# Mutations in an antibody Fv against a bacterial DUF2695 domain-containing protein

Target, a bacterial DUF2695 domain-containing protein: MVPATRNSQSDTSHDRRPPIPLSSLGDIFDHLDRTSMTGYECDHTFALTSTFLQKNNLPVEATLEWLGENGAGCDCEVIFNVCPEWEDAVGYTPPDEDDA

Starting Fv, numbered sequentially along each chain: VH: EVQLVESGAEVKKPGASVKVSCKASGYTFTSGNIHWVRQAPGQRLEWMGWINLGYDIPKYSQKFQDRVTITRDTSASTAYMELSSLRSEDTAIYYCARVSLEKDDDDDDDEPKLNFYWGQGTLVTVSS VL: QSALTQPASVSGSPGQSITISCTGTSSDPGLLDYVSWFQQHPGKAPKLMLYDVSKRASGVSSRFSGSKSGNTASLTISGLQAEDEADYYCSSPVGHNRGVFGGGTKLTVL

Folding the sequences together gives this model.
Amino acid sequence: MVPATRNSQSDTSHDRRPPIPLSSLGDIFDHLDRTSMTGYECDHTFALTSTFLQKNNLPVEATLEWLGENGAGCDCEVIFNVCPEWEDAVGYTPPDEDDA
Amino acid sequence: EVQLVESGAEVKKPGASVKVSCKASGYTFTSGNIHWVRQAPGQRLEWMGWINLGYDIPKYSQKFQDRVTITRDTSASTAYMELSSLRSEDTAIYYCARVSLEKDDDDDDDEPKLNFYWGQGTLVTVSS
Amino acid sequence: QSALTQPASVSGSPGQSITISCTGTSSDPGLLDYVSWFQQHPGKAPKLMLYDVSKRASGVSSRFSGSKSGNTASLTISGLQAEDEADYYCSSPVGHNRGVFGGGTKLTVL
Repeated sequence: MVPATRNSQSDTSHDRRPPIPLSSLGDIFDHLDRTSMTGYECDHTFALTSTFLQKNNLPVEATLEWLGENGAGCDCEVIFNVCPEWEDAVGYTPPDEDDA
Repeated sequence: EVQLVESGAEVKKPGASVKVSCKASGYTFTSGNIHWVRQAPGQRLEWMGWINLGYDIPKYSQKFQDRVTITRDTSASTAYMELSSLRSEDTAIYYCARVSLEKDDDDDDDEPKLNFYWGQGTLVTVSS
Repeated sequence: QSALTQPASVSGSPGQSITISCTGTSSDPGLLDYVSWFQQHPGKAPKLMLYDVSKRASGVSSRFSGSKSGNTASLTISGLQAEDEADYYCSSPVGHNRGVFGGGTKLTVL
């Protein structure tokens, strides 16, 4: 499904800081990205994100609420909808496997 | 059980294209990923790309992105890898592999387990 | 060139323990947290042995174990047997939906 066309929500949310350090948000993106290669099937929940937040003693409910405000209702939408808007702010640039 | 059967060996000339098929059985085809990995004679395994079968979204290694196309046909339970503009250094065995992270119903542990099943490999020979 | 570096070969005698290393790049400190190990006998497709550093794939003997320390992941085979003679590859996702294999290590059982 195409994300909601209410771009003002996206733009407004980009100005509102997450309730976790930006480095931790980048770590979520990295974890979800690497885990996607395992063929993990998103069950349309935040199962992976929630587990990551719990294991790292980060605020779960507040962070999931913030992710929802930024267009994600599940783990795969964090990558599809949130990561592109925040990738530069968190400095998430995983190394390429092959630069040659 | 889970099986991946690849198409037969191919002999190609430089500049041609090759399309290798990978027919899956023994599981719900749209579950998990199909990865494509090649191995030239005497050389290491080389990852080429993958496709998420549920979303039909392929991803490619930087080395191959200009020459490789990965697709699927759910009605045939088959994934495909097409490599164009072949060169002699593309001579290799091409493997498909099904990768999924699934809970094991026989295990009391709720931890998902990684399943990795390989096709038998397809030899592609590129020569004048 | 690969982000994962392995020795070209290792050898051991039956009954011994051997360790195969897989060294990551310092530019990706998380790389080794997701490492998998594959065994490949000549003429055969690879077989998954370990994933997520230390988790054994289904049906894999407890003689195979994995660990990570600093920027190096290790595959340890105890009670070495002739059938363990094979090539061993480490692999990991490198981000941006991409993966990598190490160069492979040939294990010879003498």

All structures and outcomes are computed, and none is measured by experiment.

Step 1. The starting Fv, as the initial template, receives VH H35→F and VL G95→N. The histidine rests against target M37 and hydrogen-bonds to its backbone, while the glycine grazes target D33, R34, Y92 and P94. Predicted affinity after these mutations stands far below that of the template. No reliable pose emerges. Phenylalanine cannot make the histidine's hydrogen bond, but either mutation could be responsible.

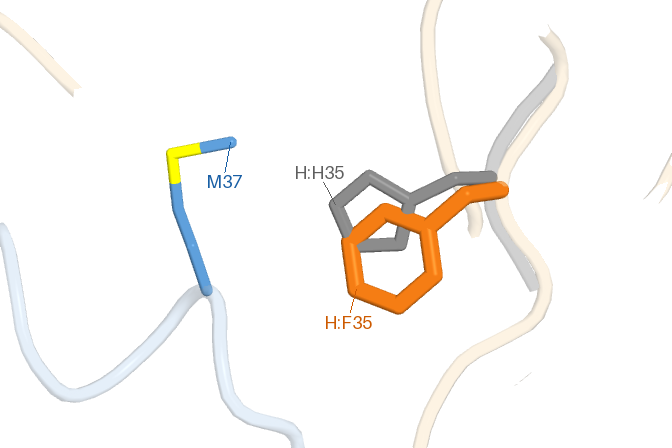
VH H35→F near target M37, overlaid on the earlier pose, with the old side chain gray, the new one orange and the target blue. Only one of the repeated predictions is pictured each time, with dashes for its possible hydrogen bonds; the description keeps to bonds found in a majority of the models.

Step 2. VH L101→Y replaces a CDR-H3 leucine that contacts target T38 and Y40 and shares a backbone hydrogen bond with T38. Compared with the template, the mutation is predicted to reduce affinity. The new contacts are uncertain, though a rigid aromatic ring may fit this site poorly.

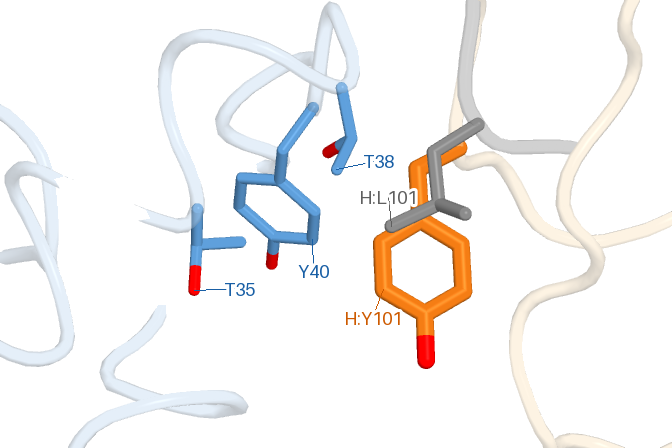
VH L101→Y with target T35, T38 and Y40.

Step 3. VH V99→I enlarges a CDR-H3 valine that sits against target T38. With the template as the baseline, the mutation lowers computed affinity. The complex cannot be placed with confidence, so crowding by the added carbon is only a possible explanation.

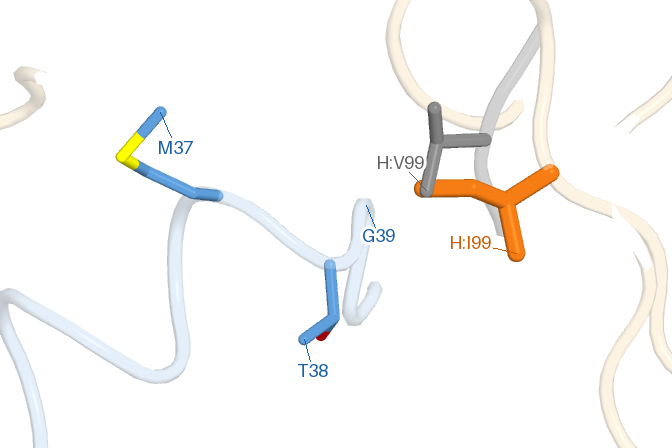
VH V99→I, overlaid on the earlier pose, with target M37, T38 and G39.

Step 4. VL L31→E changes a CDR-L1 leucine that only brushes target R34. The binder bearing it is predicted to engage the target far less tightly than the template does. There is no dependable pose, and the leucine's slight contact does not explain so large a loss.

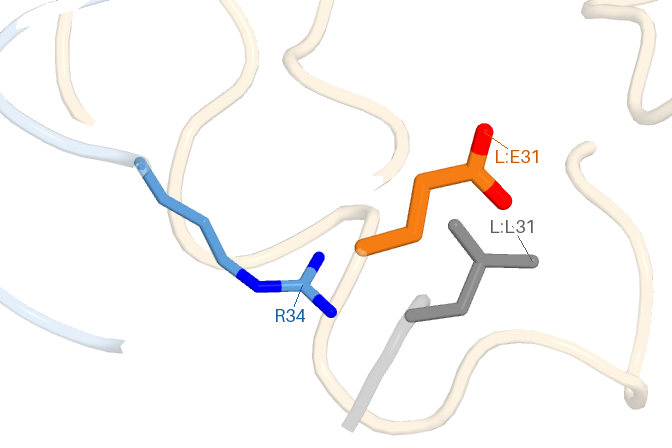
VL L31→E beside target R34.

Step 5. VH S31→R is paired with VL L31→H. The serine hydrogen-bonds to target E41, and the leucine lies at the edge of target R34. Checked in silico, the pair looks like a large downgrade. Its contacts are unresolved. Both variants lacking VL L31 fare badly, which may reflect a role in shaping CDR-L1, although the arginine could also contribute here.

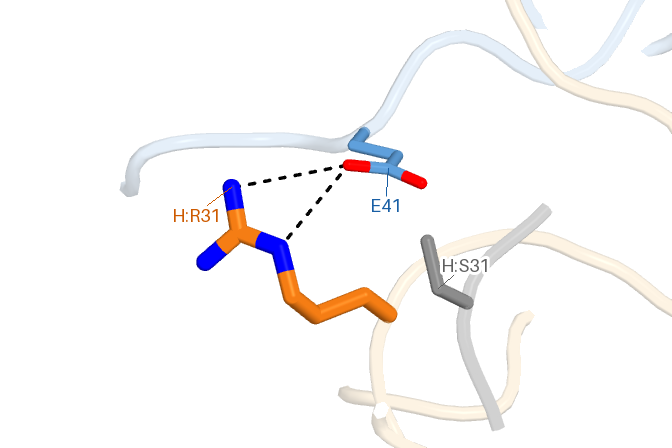
VH S31→R beside target E41.

Step 6. VH H35→M and VL P93→Y alter two residues that contact target M37. The proline also meets target R34 through packing and a backbone hydrogen bond. Modelled affinity after the pair stands far below that of the template, with no trustworthy pose. Loss of the histidine's hydrogen bond and loss of the proline's constraint on CDR-L3 are both plausible causes.

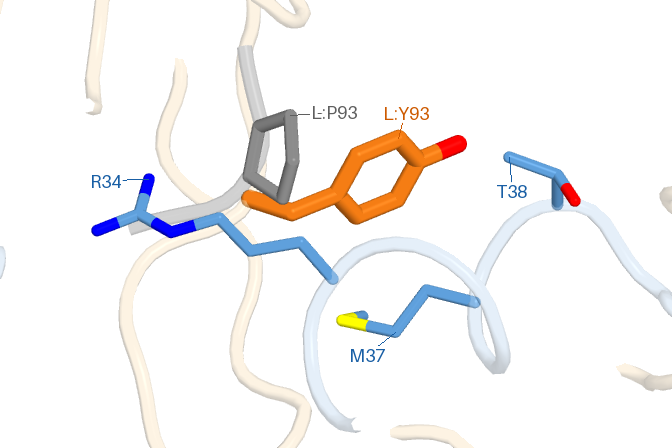
VL P93→Y with target R34, M37 and T38.

Step 7. VL D28→E lengthens an aspartate that forms a salt bridge with target R34 and touches target P95. Compared with the template, the mutation is predicted to reduce affinity greatly. No pose is well defined, but the unchanged charge suggests that side-chain reach or loop geometry matters. The starting Fv remains the template.

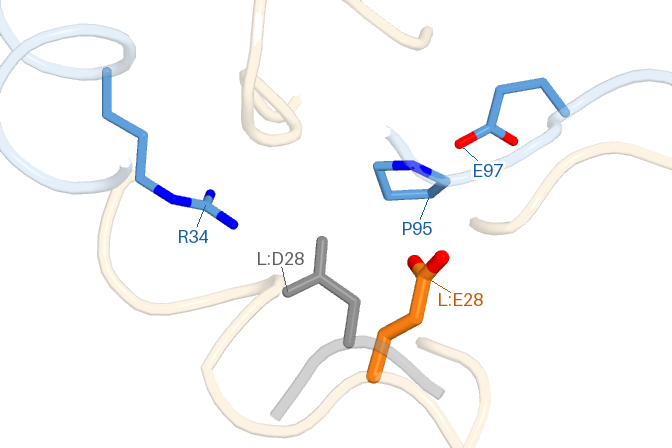
VL D28→E with target R34, P95 and E97.

Step 8. VH L101→Q and VH F116→Y both fall in CDR-H3. The leucine contacts target T38 and Y40, whereas the phenylalanine has no consistent target contact. With the template as the baseline, the pair raises predicted affinity, and both mutations are carried forward. The pose shifts: VH Q101 lies against target Y40 and hydrogen-bonds to the backbone of target E41, while VH Y116 skims target M37 and T38. VH R98 gains a salt bridge with target E41, and VH V99 and L114 reach target G39, though VH N33 and W50 lose contacts. The new polar interactions may drive the gain, but neither mutation can be credited alone.

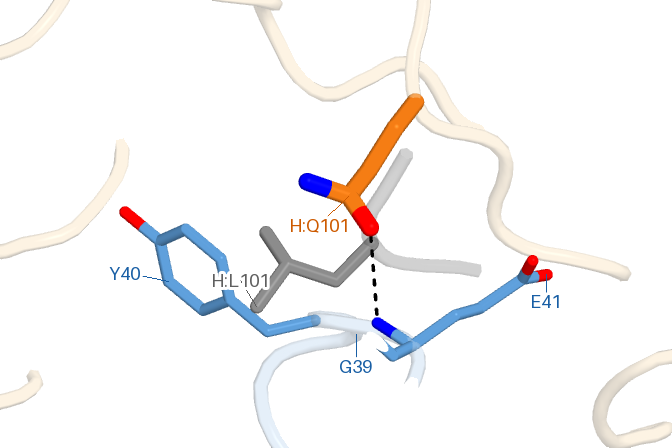
VH L101→Q with target G39, Y40 and E41, the old binder overlaid on the new pose.

Step 9. VL G30→R adds a side chain where glycine makes only glancing contact with target R34. This binder is expected to engage the target about as tightly as the template does and is not retained. The arginine forms salt bridges with target D27 and D30, while VH L114 loses contact with target T38. The cost of desolvating and ordering the charged groups may cancel their attraction.

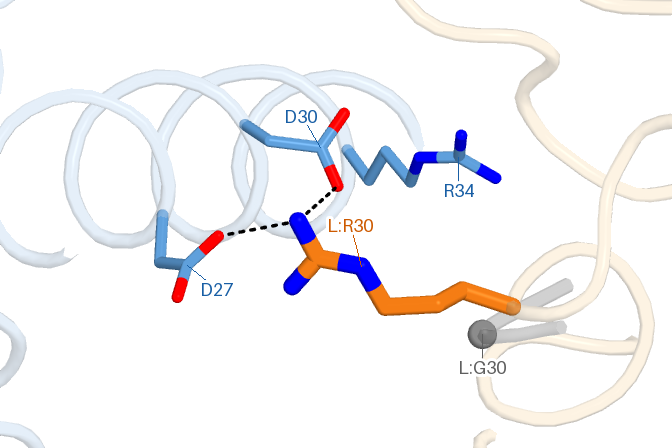
VL G30→R with target D27, D30 and R34.

Step 10. VH L114→Q replaces a leucine lying across target T38, G39 and Y40. Checked in silico, the mutation looks neutral, and the template stands. The glutamine still contacts target T38 and hydrogen-bonds to its backbone. Other contacts appear, but the hydrogen bonds from VH Q101 to target E41 and from VL D52 to target Y40 disappear, suggesting an even trade.

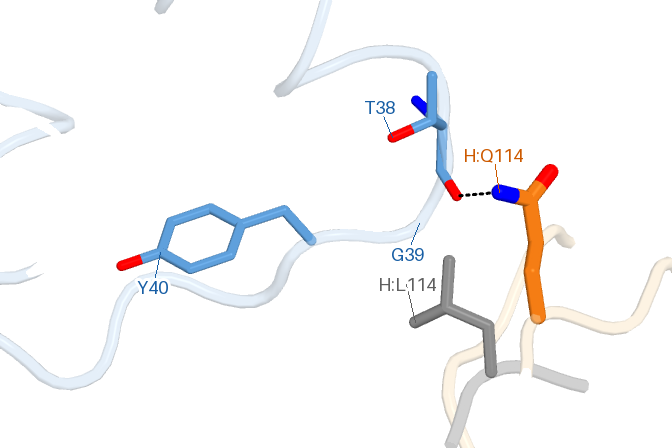
VH L114→Q with target T38, G39 and Y40.

Step 11. VL G99→R changes a CDR-L3 glycine that scarcely reaches target M37. Predicted affinity after the mutation stands above that of the template, and the variant becomes the new template. The arginine lies along target M37 and hydrogen-bonds to its backbone. VH W50 regains target S36 and the VL V94 backbone bonds to target R34, although VL Y34 loses packing against target H31. A long side chain with a donor at its tip probably fills space that glycine leaves empty.

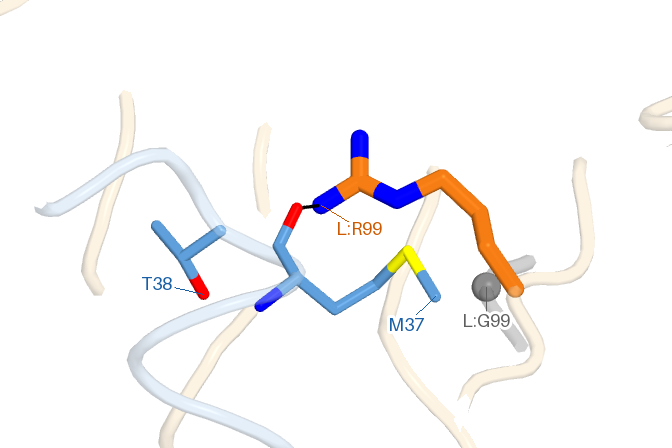
VL G99→R with target M37 and T38.

Step 12. VL G30→K and VL G95→A replace two glycines that lightly touch target R34, the latter also bordering target D30, D33 and Y92. Compared with the template, the pair is predicted to preserve affinity, and it is not adopted. The lysine forms salt bridges with target D27 and D30, and the alanine meets target Y92, but VL V94 loses its bond to target R34. As with arginine, reaching these aspartates brings no evident net benefit.

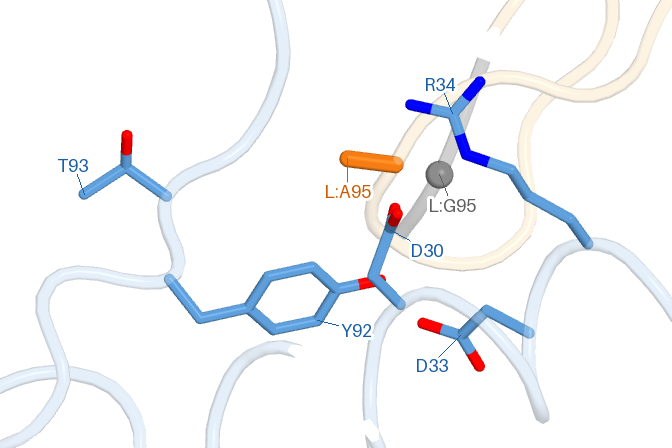
VL G95→A with target D30, D33, R34, Y92 and T93.

Step 13. VH W50→Q replaces a CDR-H2 tryptophan that covers target S36 and M37. With the template as the baseline, the mutation lowers modelled affinity and is discarded. The glutamine hardly reaches either residue, which suggests that the broad indole ring supplies useful packing.

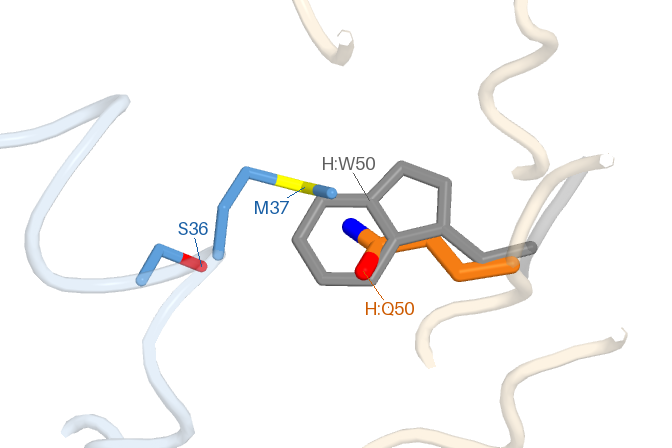
VH W50→Q with target S36 and M37.

Step 14. VH I57→D puts a charge where isoleucine leans on target F80. The resulting binder is predicted to engage the target about as tightly as the template, which is kept. The aspartate maintains that contact, while VH Y55 loses its interactions with target E77. This position apparently does not require a hydrophobic side chain.

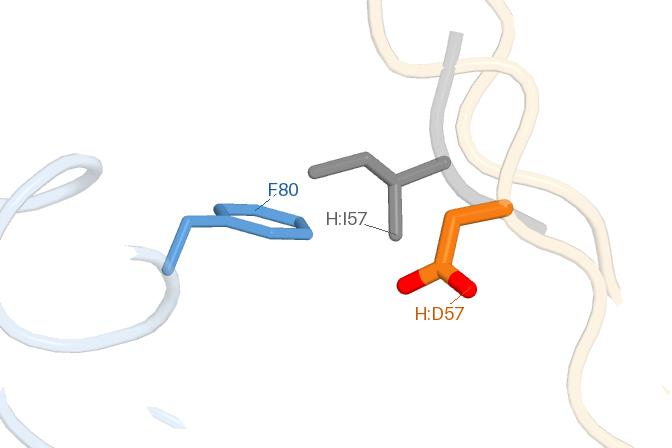
VH I57→D beside target F80.

Step 15. VH S31→D accompanies VL R99→K. The serine now only grazes target E41, and the arginine holds target M37. Checked in silico, the pair looks equivalent to the template and is set aside. The aspartate stays marginal to the interface, and the lysine reproduces both the packing and the hydrogen bond to the target backbone. Either long, basic side chain seems to serve.

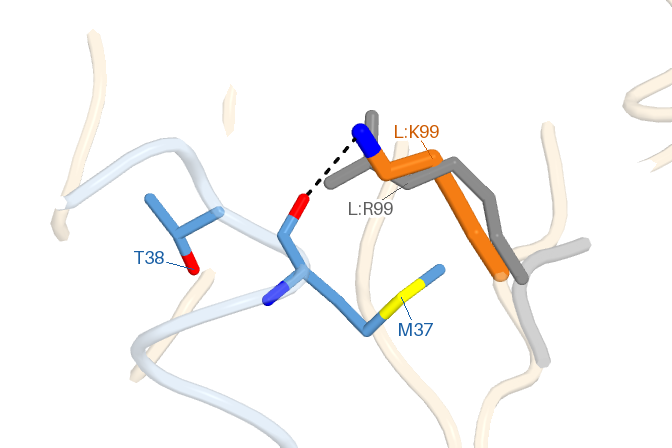
VL R99→K with target M37 and T38.

Step 16. VH S100→D is combined with VL P93→T. The serine has slight contact with target E41, and the proline nestles against target R34 and M37. Computed affinity after the pair stands far below that of the template. No credible pose results. The aspartate may repel target E41, or CDR-L3 may depend on its proline, which would also fit step 6.

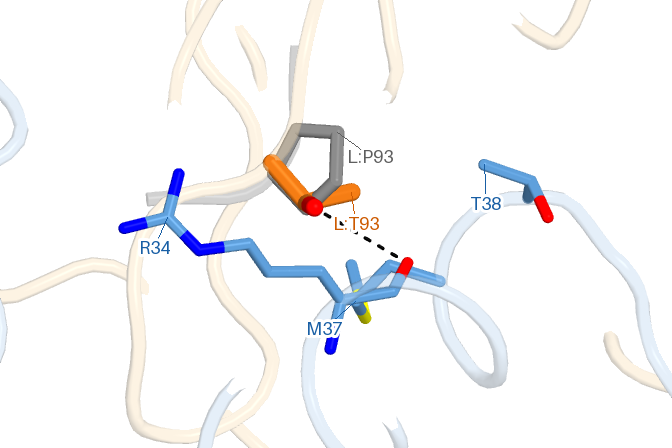
VL P93→T with target R34, M37 and T38.

Step 17. VH Y55→D replaces a tyrosine that contacts target E77 and F80 and hydrogen-bonds to the former. Compared with the template, the mutation is predicted to preserve affinity, and it is not carried forward. The aspartate keeps only target F80, which VH N52 and I57 cease to contact. This patch probably contributes little, in line with step 14.

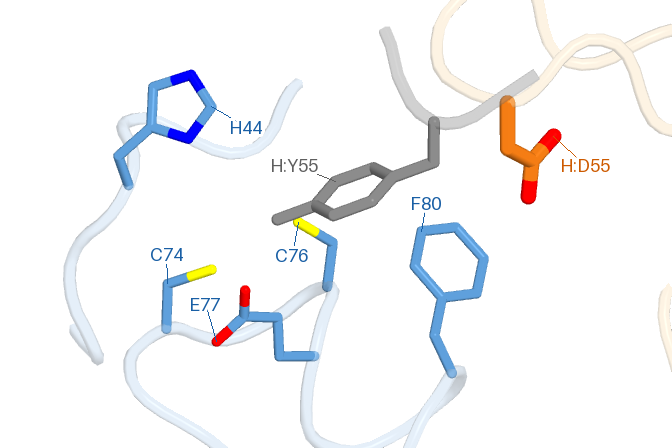
VH Y55→D with target H44, C74, C76, E77 and F80.

Step 18. VL D52→W changes a CDR-L2 aspartate that touches and hydrogen-bonds to target Y40. With the template as the baseline, the mutation sharply lowers predicted affinity. The pose moves, placing the tryptophan against target I79 and F80. VH L114 loses target T38 and G39, and VL K55 loses its hydrogen bond to target Y40. The bulky ring probably cannot fit the polar arrangement around that tyrosine.

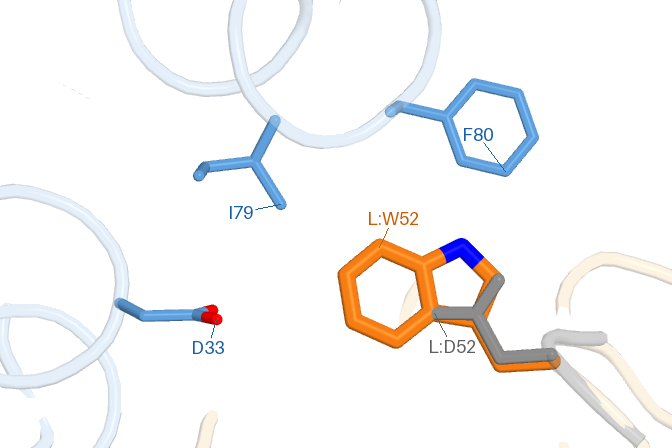
VL D52→W with target D33, I79 and F80, the old binder overlaid on the new pose.

The best design is the template from step 11, carrying VH L101→Q, VH F116→Y and VL G99→R. Its predicted affinity is far above that of the starting Fv, and its interface is modelled with moderate confidence.

Final Fv: VH: EVQLVESGAEVKKPGASVKVSCKASGYTFTSGNIHWVRQAPGQRLEWMGWINLGYDIPKYSQKFQDRVTITRDTSASTAYMELSSLRSEDTAIYYCARVSQEKDDDDDDDEPKLNYYWGQGTLVTVSS VL: QSALTQPASVSGSPGQSITISCTGTSSDPGLLDYVSWFQQHPGKAPKLMLYDVSKRASGVSSRFSGSKSGNTASLTISGLQAEDEADYYCSSPVGHNRRVFGGGTKLTVL

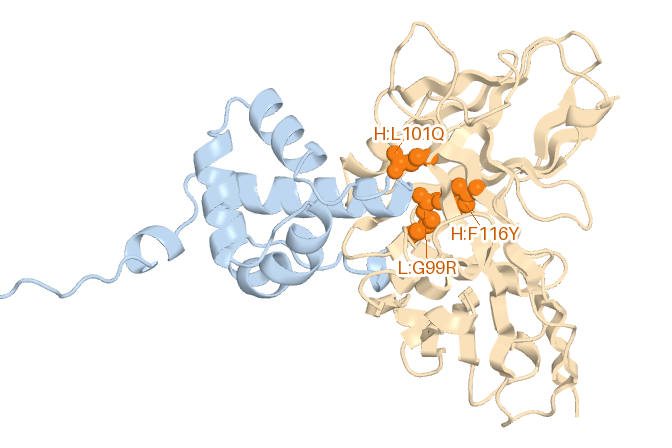
The final complex, with the target pale blue, the binder pale orange and the mutated side chains as orange spheres.

The predictions favor a binder centered on target residues D33 to E41. Around target M37, they favor a broad aromatic side chain at VH 50 and a long, basic hydrogen-bond donor at VL 99. Target R34 pairs with a short acidic side chain at VL 28, target Y40 with the polar VL D52 and K55, and target E41 with the basic VH R98. In CDR-H3, valine is preferred to isoleucine at VH 99, VH Q101 and Y116 are favored as a pair, and VH 114 accepts leucine or glutamine.

The predictions argue against tryptophan at VL 52, tyrosine at VH 101, glutamine at VH 50 and glutamate at VL 28 or 31. They also support keeping VH H35 and VL P93, although that evidence comes only from paired mutations. VH 55 and 57 each tolerate aspartate, and extra salt bridges from VL 30 offer no predicted gain.